The target is a bacterial DUF3800 domain-containing protein.

Target sequence: MYLVYCDESGDDGYPYYSSELFVLTSIYMHDLSWKQNYDKMVNFRRKLKRDYGFPIKLEFHTKAFLTDKKPYRQFNWTENEKKQILYDLFNFIASLDIKIINTIINKKKIISPDYRVLETAVTYGTQRIENDLNQYCDKCVYDNICSECNFLIITDEGRIGKMRKVTRKIQKINYIPSKYGNPYHKEVKRIIEDLLPKNSKESYFLQVSDAIAYIVYLHVLINFNKGKLPNRVANKININDIANLLGIIRNRINFKAGPQNEFGLVIYPR

Starting nanobody, numbered sequentially along the chain: QVQLVESGGGLVQAEGSLRLSCLVSGDTTLNHVMGWYRQAPGKQREFVARINGRDITYYADSVRGRFTISKDNSKKTLYLQMGSLQPEDTAVYYCRLTLDEIYWGQGTQVTVSS

Predicted complex (target, then binder):
Amino acid sequence: MYLVYCDESGDDGYPYYSSELFVLTSIYMHDLSWKQNYDKMVNFRRKLKRDYGFPIKLEFHTKAFLTDKKPYRQFNWTENEKKQILYDLFNFIASLDIKIINTIINKKKIISPDYRVLETAVTYGTQRIENDLNQYCDKCVYDNICSECNFLIITDEGRIGKMRKVTRKIQKINYIPSKYGNPYHKEVKRIIEDLLPKNSKESYFLQVSDAIAYIVYLHVLINFNKGKLPNRVANKININDIANLLGIIRNRINFKAGPQNEFGLVIYPR
Amino acid sequence: QVQLVESGGGLVQAEGSLRLSCLVSGDTTLNHVMGWYRQAPGKQREFVARINGRDITYYADSVRGRFTISKDNSKKTLYLQMGSLQPEDTAVYYCRLTLDEIYWGQGTQVTVSS
């Protein structure tokens, strides 16, 4: 069975919004890999504490970290130290036995006034996970007893209500056959249980999803929407750093989900 | 349980020197980030110096070249050697240790007279 940790960057509002983009990042791992991944996380957090004084119990909230919000300002890290911490984080992520899917809604390209940003992102993200995992169910002798392609979704407590409403809707959507095989009409069968809430302060893997989501947000903002880095971020990392960070983790990205771009991004609208 | 106790503060004339000590007690080593902070009356607590678990040091610009942070693992003691002291260095100086959480000492008063 697979565990999925998902988090987002940007607001899900439309047509009124504060962010041009909504990014939904999912990391997923086989349950047998969970302890090994967790041990790697503990060792990484010990390294951050030893080298930078990053407390083990302190949540790593990447946007807040890069913009010098509380509580990160009190550590008085240099700009180069903050950059190096972010690189160390992404090198650590690349060492995990995980797969990554990034689903992006580019609000600047939406035409329909009734576009449902969160529902669309969750639908396409979960379909991409199920499509990937279904390949492993075909190896099982008895499909009715095979659990290798089933998955649980874990998300932050603060967003659980919206996420559950959307996920329950997706699970109840009956397959309506399209003559031309429209993928969004396909039933999602492999999600087990309601979305499980976890406090992001107590979940390192939610903090991993948070970090990826924000770097993907910045990448798409710059390269797809001709935007600029926020001033507080630009003092620490540049456009080349963002590409390098995504390049570091590319061996963990599910490129089949978004095969037409450099980092396997699932961008909508098309 | 980890405790931090500062000592070595006092009254000193401008251009003088002081050495602050921070004794660490409890079940820990000094192979962690440790540092000195200070707080003048009516001001926010500010960074002075730190040393990491690999003995790499960093200083605030206002003290660079005048202050030296060091540690003695055998004595479980962090030091701040303060030279060329000025009246603006007058503050309560705090020792800090980072483990699973942040630990602070009680502080020691440094007063630099003109």

All structures and binding changes described here are computational predictions, not laboratory measurements.

## Mutant 1: Ile102Ala

The binder is changed by Ile102Ala in CDR3. The predicted consequence is a large impairment of binding. Ile102 packs against target Pro55 and Phe75, whereas the alanine mutant yields no reliable pose. A methyl group is probably too small to cover this hydrophobic patch. The starting design remains the baseline.

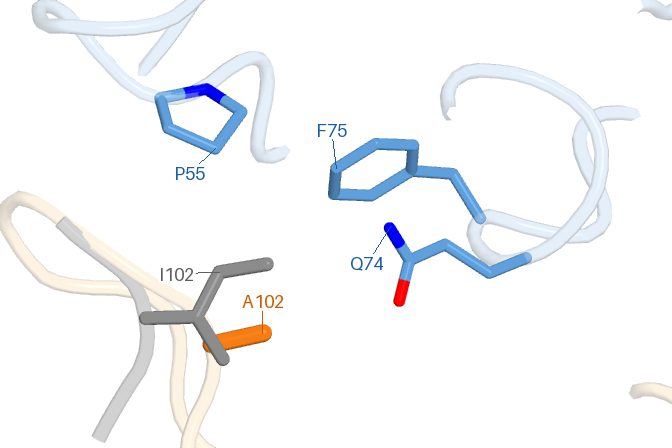
Ile102Ala beside target Pro55, Gln74 and Phe75, with the old side chain gray, the new one orange and target residues blue. Here and below, any dashes link polar atoms that lie close in one sampled model; some don't hold up in repeat predictions, and the text doesn't count them.

## Mutant 2: Arg54Thr

Versus the baseline, the CDR2 mutant Arg54Thr is predicted to be a much weaker binder. Arg54 forms a salt bridge with target Asp51, although it also lies near the like-charged target Arg50. With threonine, the complex cannot be modelled confidently, suggesting that the salt bridge outweighs the repulsion.

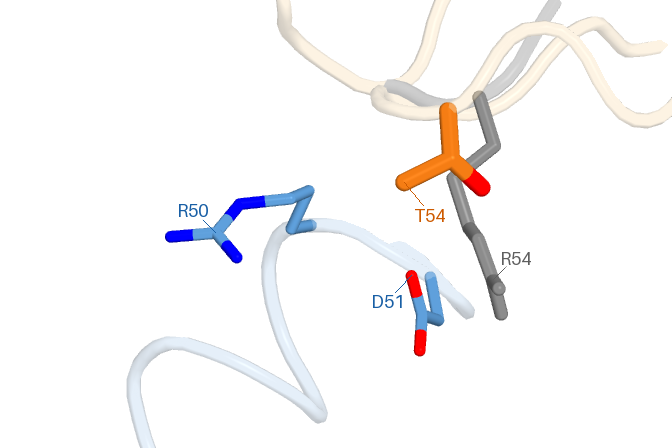
Arg54Thr with target Arg50 and Asp51.

## Mutant 3: Leu99Ser

Carrying Leu99Ser in CDR3, the binder is expected to bind worse than the baseline. Leu99 only grazes target Lys49, Pro55 and Ile56, yet the mutant has no dependable pose. Such light contacts do little to explain the loss; leucine may help shape the loop.

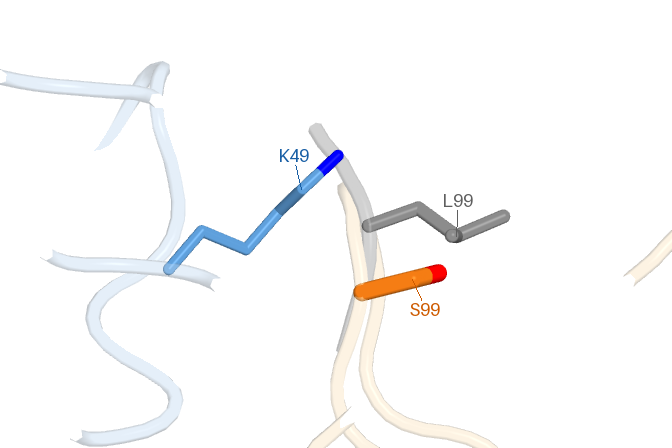
Leu99Ser near target Lys49.

## Mutant 4: Arg50Ser

Given Arg50Ser in CDR2, the model expects greatly diminished binding. Binder Arg50 both hydrogen-bonds to the backbone of target Asn76 and forms a salt bridge with target Glu81. Short, neutral serine is unlikely to do either, and no convincing complex emerges.

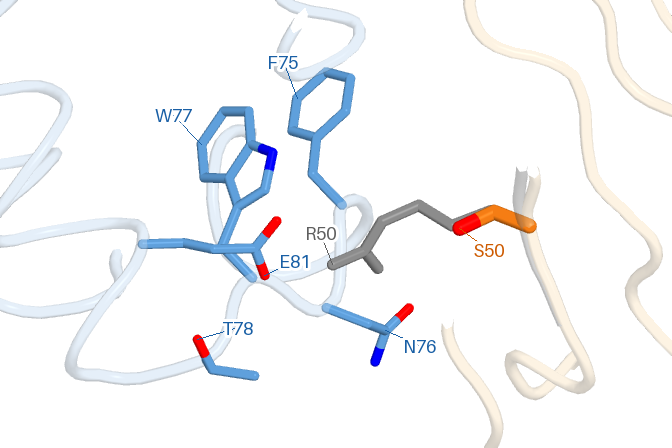
Arg50Ser, overlaid on the baseline pose, with target Phe75, Asn76, Trp77, Thr78 and Glu81.

## Mutant 5: Asp100Leu

The substitution Asp100Leu is made in CDR3. What follows is a severe predicted loss of binding. Asp100 engages target Lys57 through packing, a salt bridge and a hydrogen bond between backbones. The mutant's pose is uncertain; leucine removes the complementary charge and may also disturb the loop's conformation.

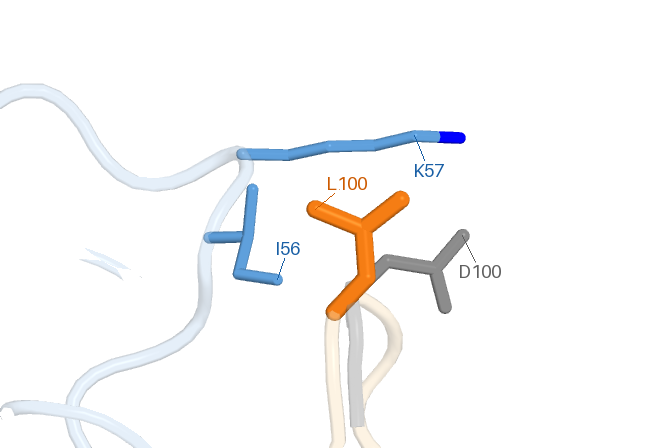
Asp100Leu, overlaid on the baseline pose, with target Ile56 and Lys57.

## Mutant 6: Glu101Tyr

Compared with the baseline, the CDR3 mutant Glu101Tyr is predicted to be the stronger binder. Tyrosine gives up glutamate's salt bridge with target Lys57 but still packs against it, and binder Leu99 gains a backbone-to-backbone hydrogen bond with target Ile56. The aromatic ring plausibly suits lysine's long aliphatic stem and seats the loop more closely. This mutant becomes the baseline.

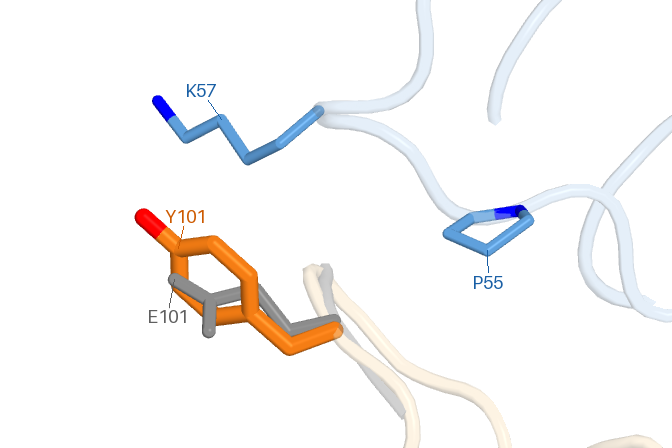
Glu101Tyr with target Pro55 and Lys57.

## Mutant 7: Val33Ile

With Val33Ile in CDR1, the binder is predicted to bind far worse than the baseline. Val33 rests against target Tyr52 and Gly53, while the isoleucine mutant cannot be placed with confidence. The fit against the target's backbone may be too close for even one more carbon.

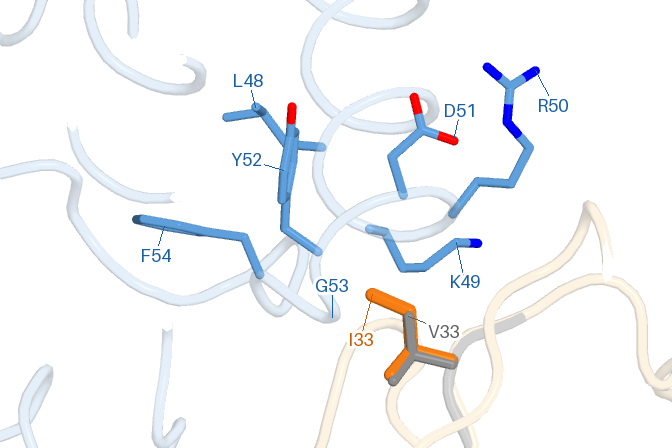
Val33Ile, overlaid on the baseline pose, with target residues Leu48 through Phe54.

## Mutant 8: Arg50Lys

Given Arg50Lys, the model expects sharply reduced binding. Lysine keeps the salt bridge with target Glu81 but loses the hydrogen bond to target Asn76. CDR3 also loosens: binder Leu99 and Asp100 lose their backbone bonds to target Ile56 and Lys57, and binder Ile102 leaves target Pro55. Charge alone appears insufficient, perhaps because arginine's broad guanidinium group holds both partners and so orients the binder.

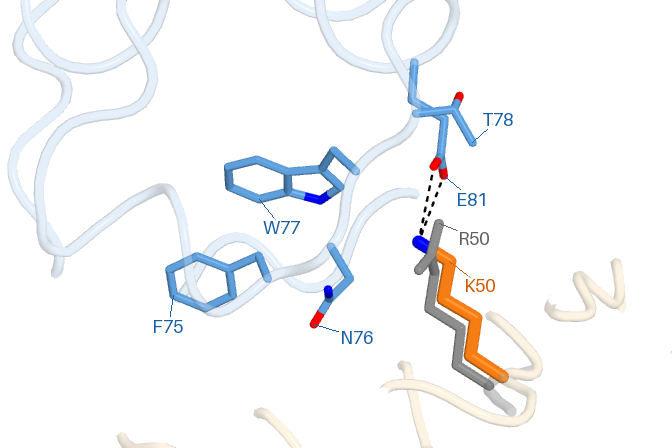
Arg50Lys with target Phe75, Asn76, Trp77, Thr78 and Glu81.

## Mutant 9: Thr98Ile

The binder receives Thr98Ile in CDR3. The computed effect on binding is a major impairment. Thr98 packs against Gly53 and Pro55 in a target loop, and no trustworthy pose is found with isoleucine. The longer side chain may crowd this loop, or the hydroxyl may be missed.

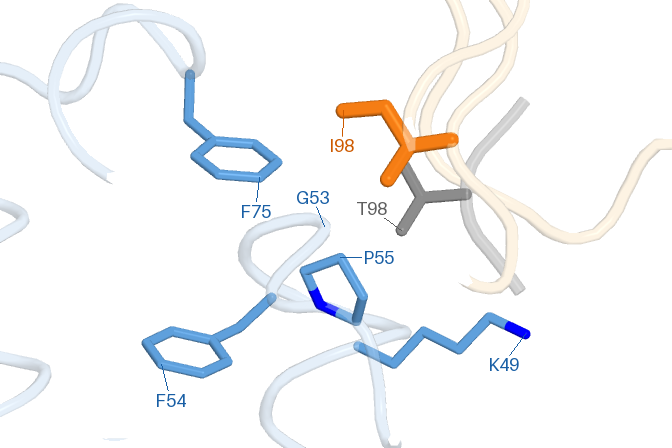
Thr98Ile with target Lys49, Gly53, Phe54, Pro55 and Phe75.

## Mutant 10: His32Asn

Versus the baseline, the CDR1 mutant His32Asn is expected to be the stronger binder. His32 makes only marginal contact with Lys49 in a target helix, whereas asparagine packs against it and forms a hydrogen bond. A compact, neutral amide probably suits the lysine's ammonium group better than the imidazole does. The substitution joins Glu101Tyr in the baseline.

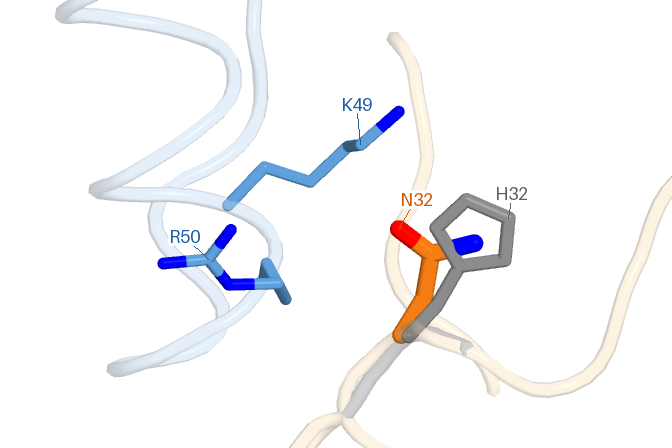
His32Asn with target Lys49 and Arg50.

## Mutant 11: Arg50Gly

Carrying Arg50Gly, the binder is modelled as binding much worse than the baseline. Glycine has no side chain to replace arginine's links to target Asn76 and Glu81. As with serine, the pose becomes unreliable, consistent with the loss of an anchor.

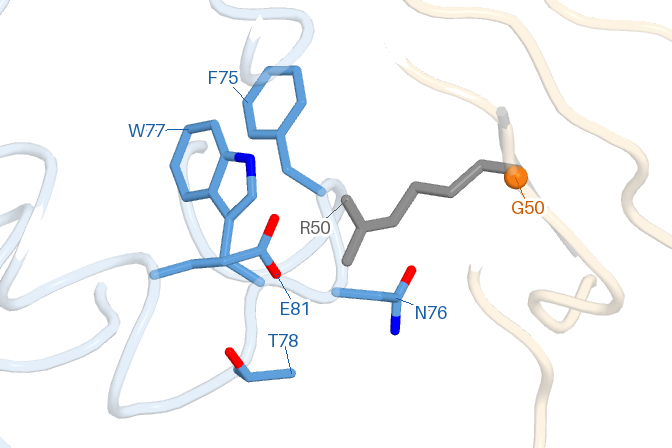
Arg50Gly, overlaid on the baseline pose, with target Phe75, Asn76, Trp77, Thr78 and Glu81.

## Mutant 12: Tyr101Arg

Given Tyr101Arg, the model expects a steep decline in binding. Tyr101 packs on target Lys57, but arginine gives no well-defined complex. Since both an acidic and an aromatic side chain are accommodated here, repulsion from the lysine is a likely cause.

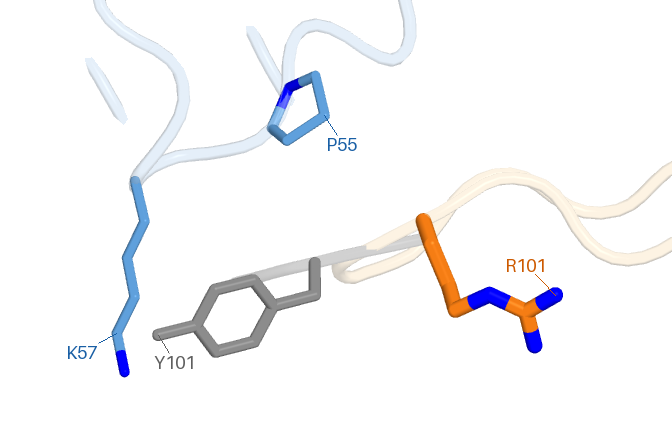
Tyr101Arg with target Pro55 and Lys57.

## Mutant 13: Arg96Phe

The binder is changed by Arg96Phe at the base of CDR3. The predicted result is enhanced binding. Arg96 hydrogen-bonds to the backbone of target Gln74, while phenylalanine makes no persistent contact with the target. The contacts therefore leave the gain unexplained, though the ring might support the binder's own loop. Phe96 is carried forward with Asn32 and Tyr101.

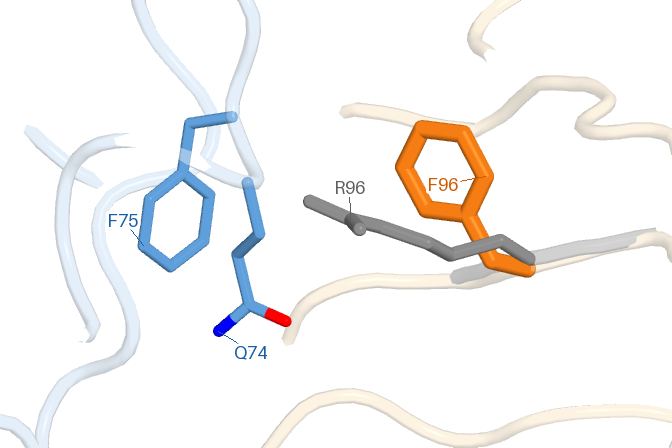
Arg96Phe near target Gln74 and Phe75.

## Mutant 14: Ile102Leu

Relative to the baseline, the Ile102Leu mutant is predicted to be about as good a binder. Both isomers pack on target Phe75, and binder Thr98 gains a hydrogen bond to the backbone of target Gly53 without evident benefit. Together with the alanine result, this suggests that hydrophobic bulk matters more than branching. The baseline keeps isoleucine.

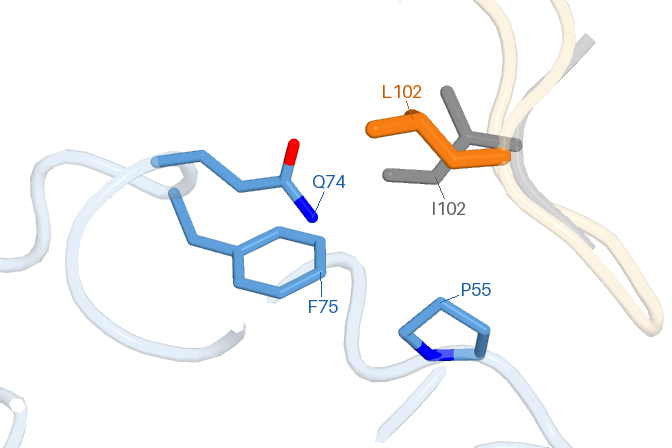
Ile102Leu with target Pro55, Gln74 and Phe75.

## Mutant 15: Thr98Val

With Thr98Val, the binder is expected to bind much like the baseline. Valine, similar to threonine in size and shape, preserves the packing on target Gly53 and Pro55. The hydroxyl thus seems dispensable, pointing to size as the problem with isoleucine. Threonine is retained.

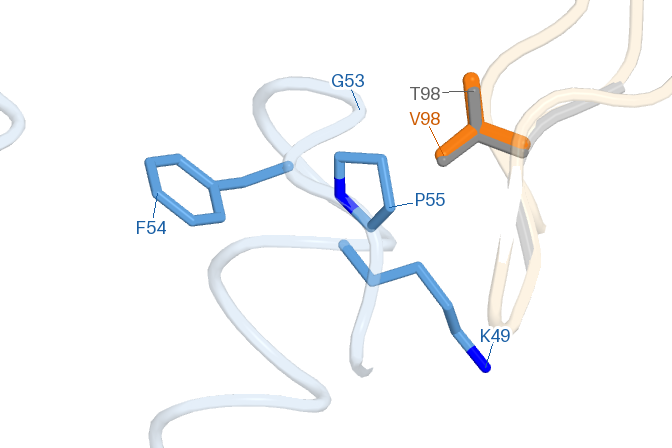
Thr98Val with target Lys49, Gly53, Phe54 and Pro55.

## Mutant 16: Arg50His

Given Arg50His, the model expects greatly weakened binding. Arginine's interactions with target Asn76 and Glu81 disappear, and histidine forms no stable target contact in their place. Shorter and mostly uncharged, it probably cannot bridge the two. The baseline is unchanged.

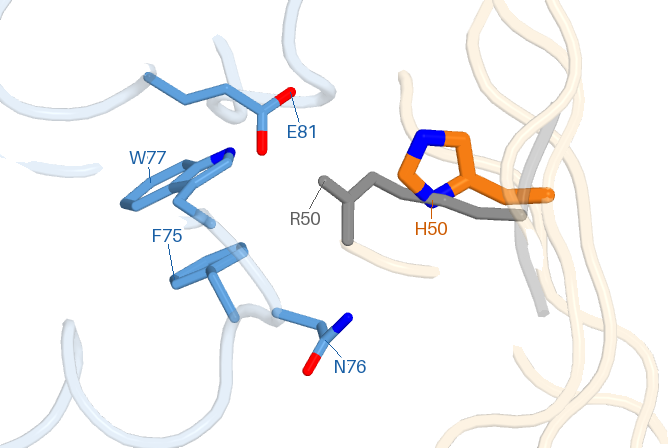
Arg50His with target Phe75, Asn76, Trp77 and Glu81.

## Final design

The best design overall is His32Asn/Arg96Phe/Glu101Tyr. Its complex is modelled with confidence, and its predicted binding is far better than that of the starting nanobody.

Final sequence: QVQLVESGGGLVQAEGSLRLSCLVSGDTTLNNVMGWYRQAPGKQREFVARINGRDITYYADSVRGRFTISKDNSKKTLYLQMGSLQPEDTAVYYCFLTLDYIYWGQGTQVTVSS

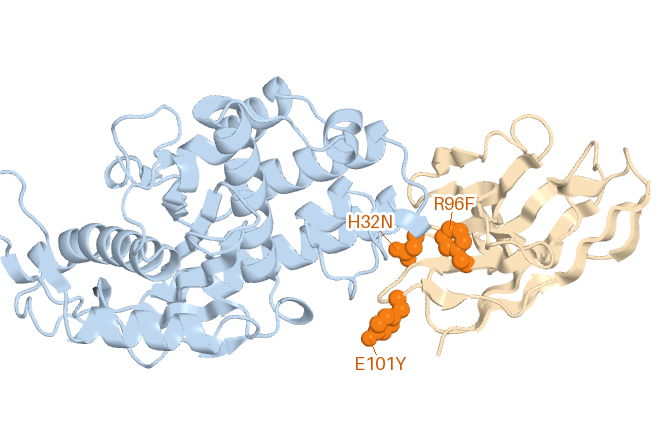
The whole final complex, with the target pale blue, the binder pale orange and the side chains that differ from the start as orange spheres.

## What the target wants from a binder

The predictions favor two arginine anchors in CDR2: binder Arg50 spanning target Asn76 and Glu81, and binder Arg54 pairing with target Asp51. Serine, glycine, histidine and even lysine are poor replacements at position 50, as is threonine at 54.

Against target Tyr52, Gly53 and Pro55, small branched side chains are preferred: valine at binder position 33 and threonine or valine at 98, with isoleucine avoided at both. Binder position 102 calls for isoleucine or leucine, rather than alanine, against target Phe75.

Near the target's lysines, the models favor binder Asn32 beside Lys49 and binder Asp100 and Tyr101 beside Lys57, avoiding leucine at 100 and arginine at 101. Binder Leu99 and Asp100 supply backbone hydrogen bonds to target Ile56 and Lys57, and position 99 prefers leucine to serine. Phenylalanine is favored over arginine at binder position 96, although it makes no lasting contact with the target.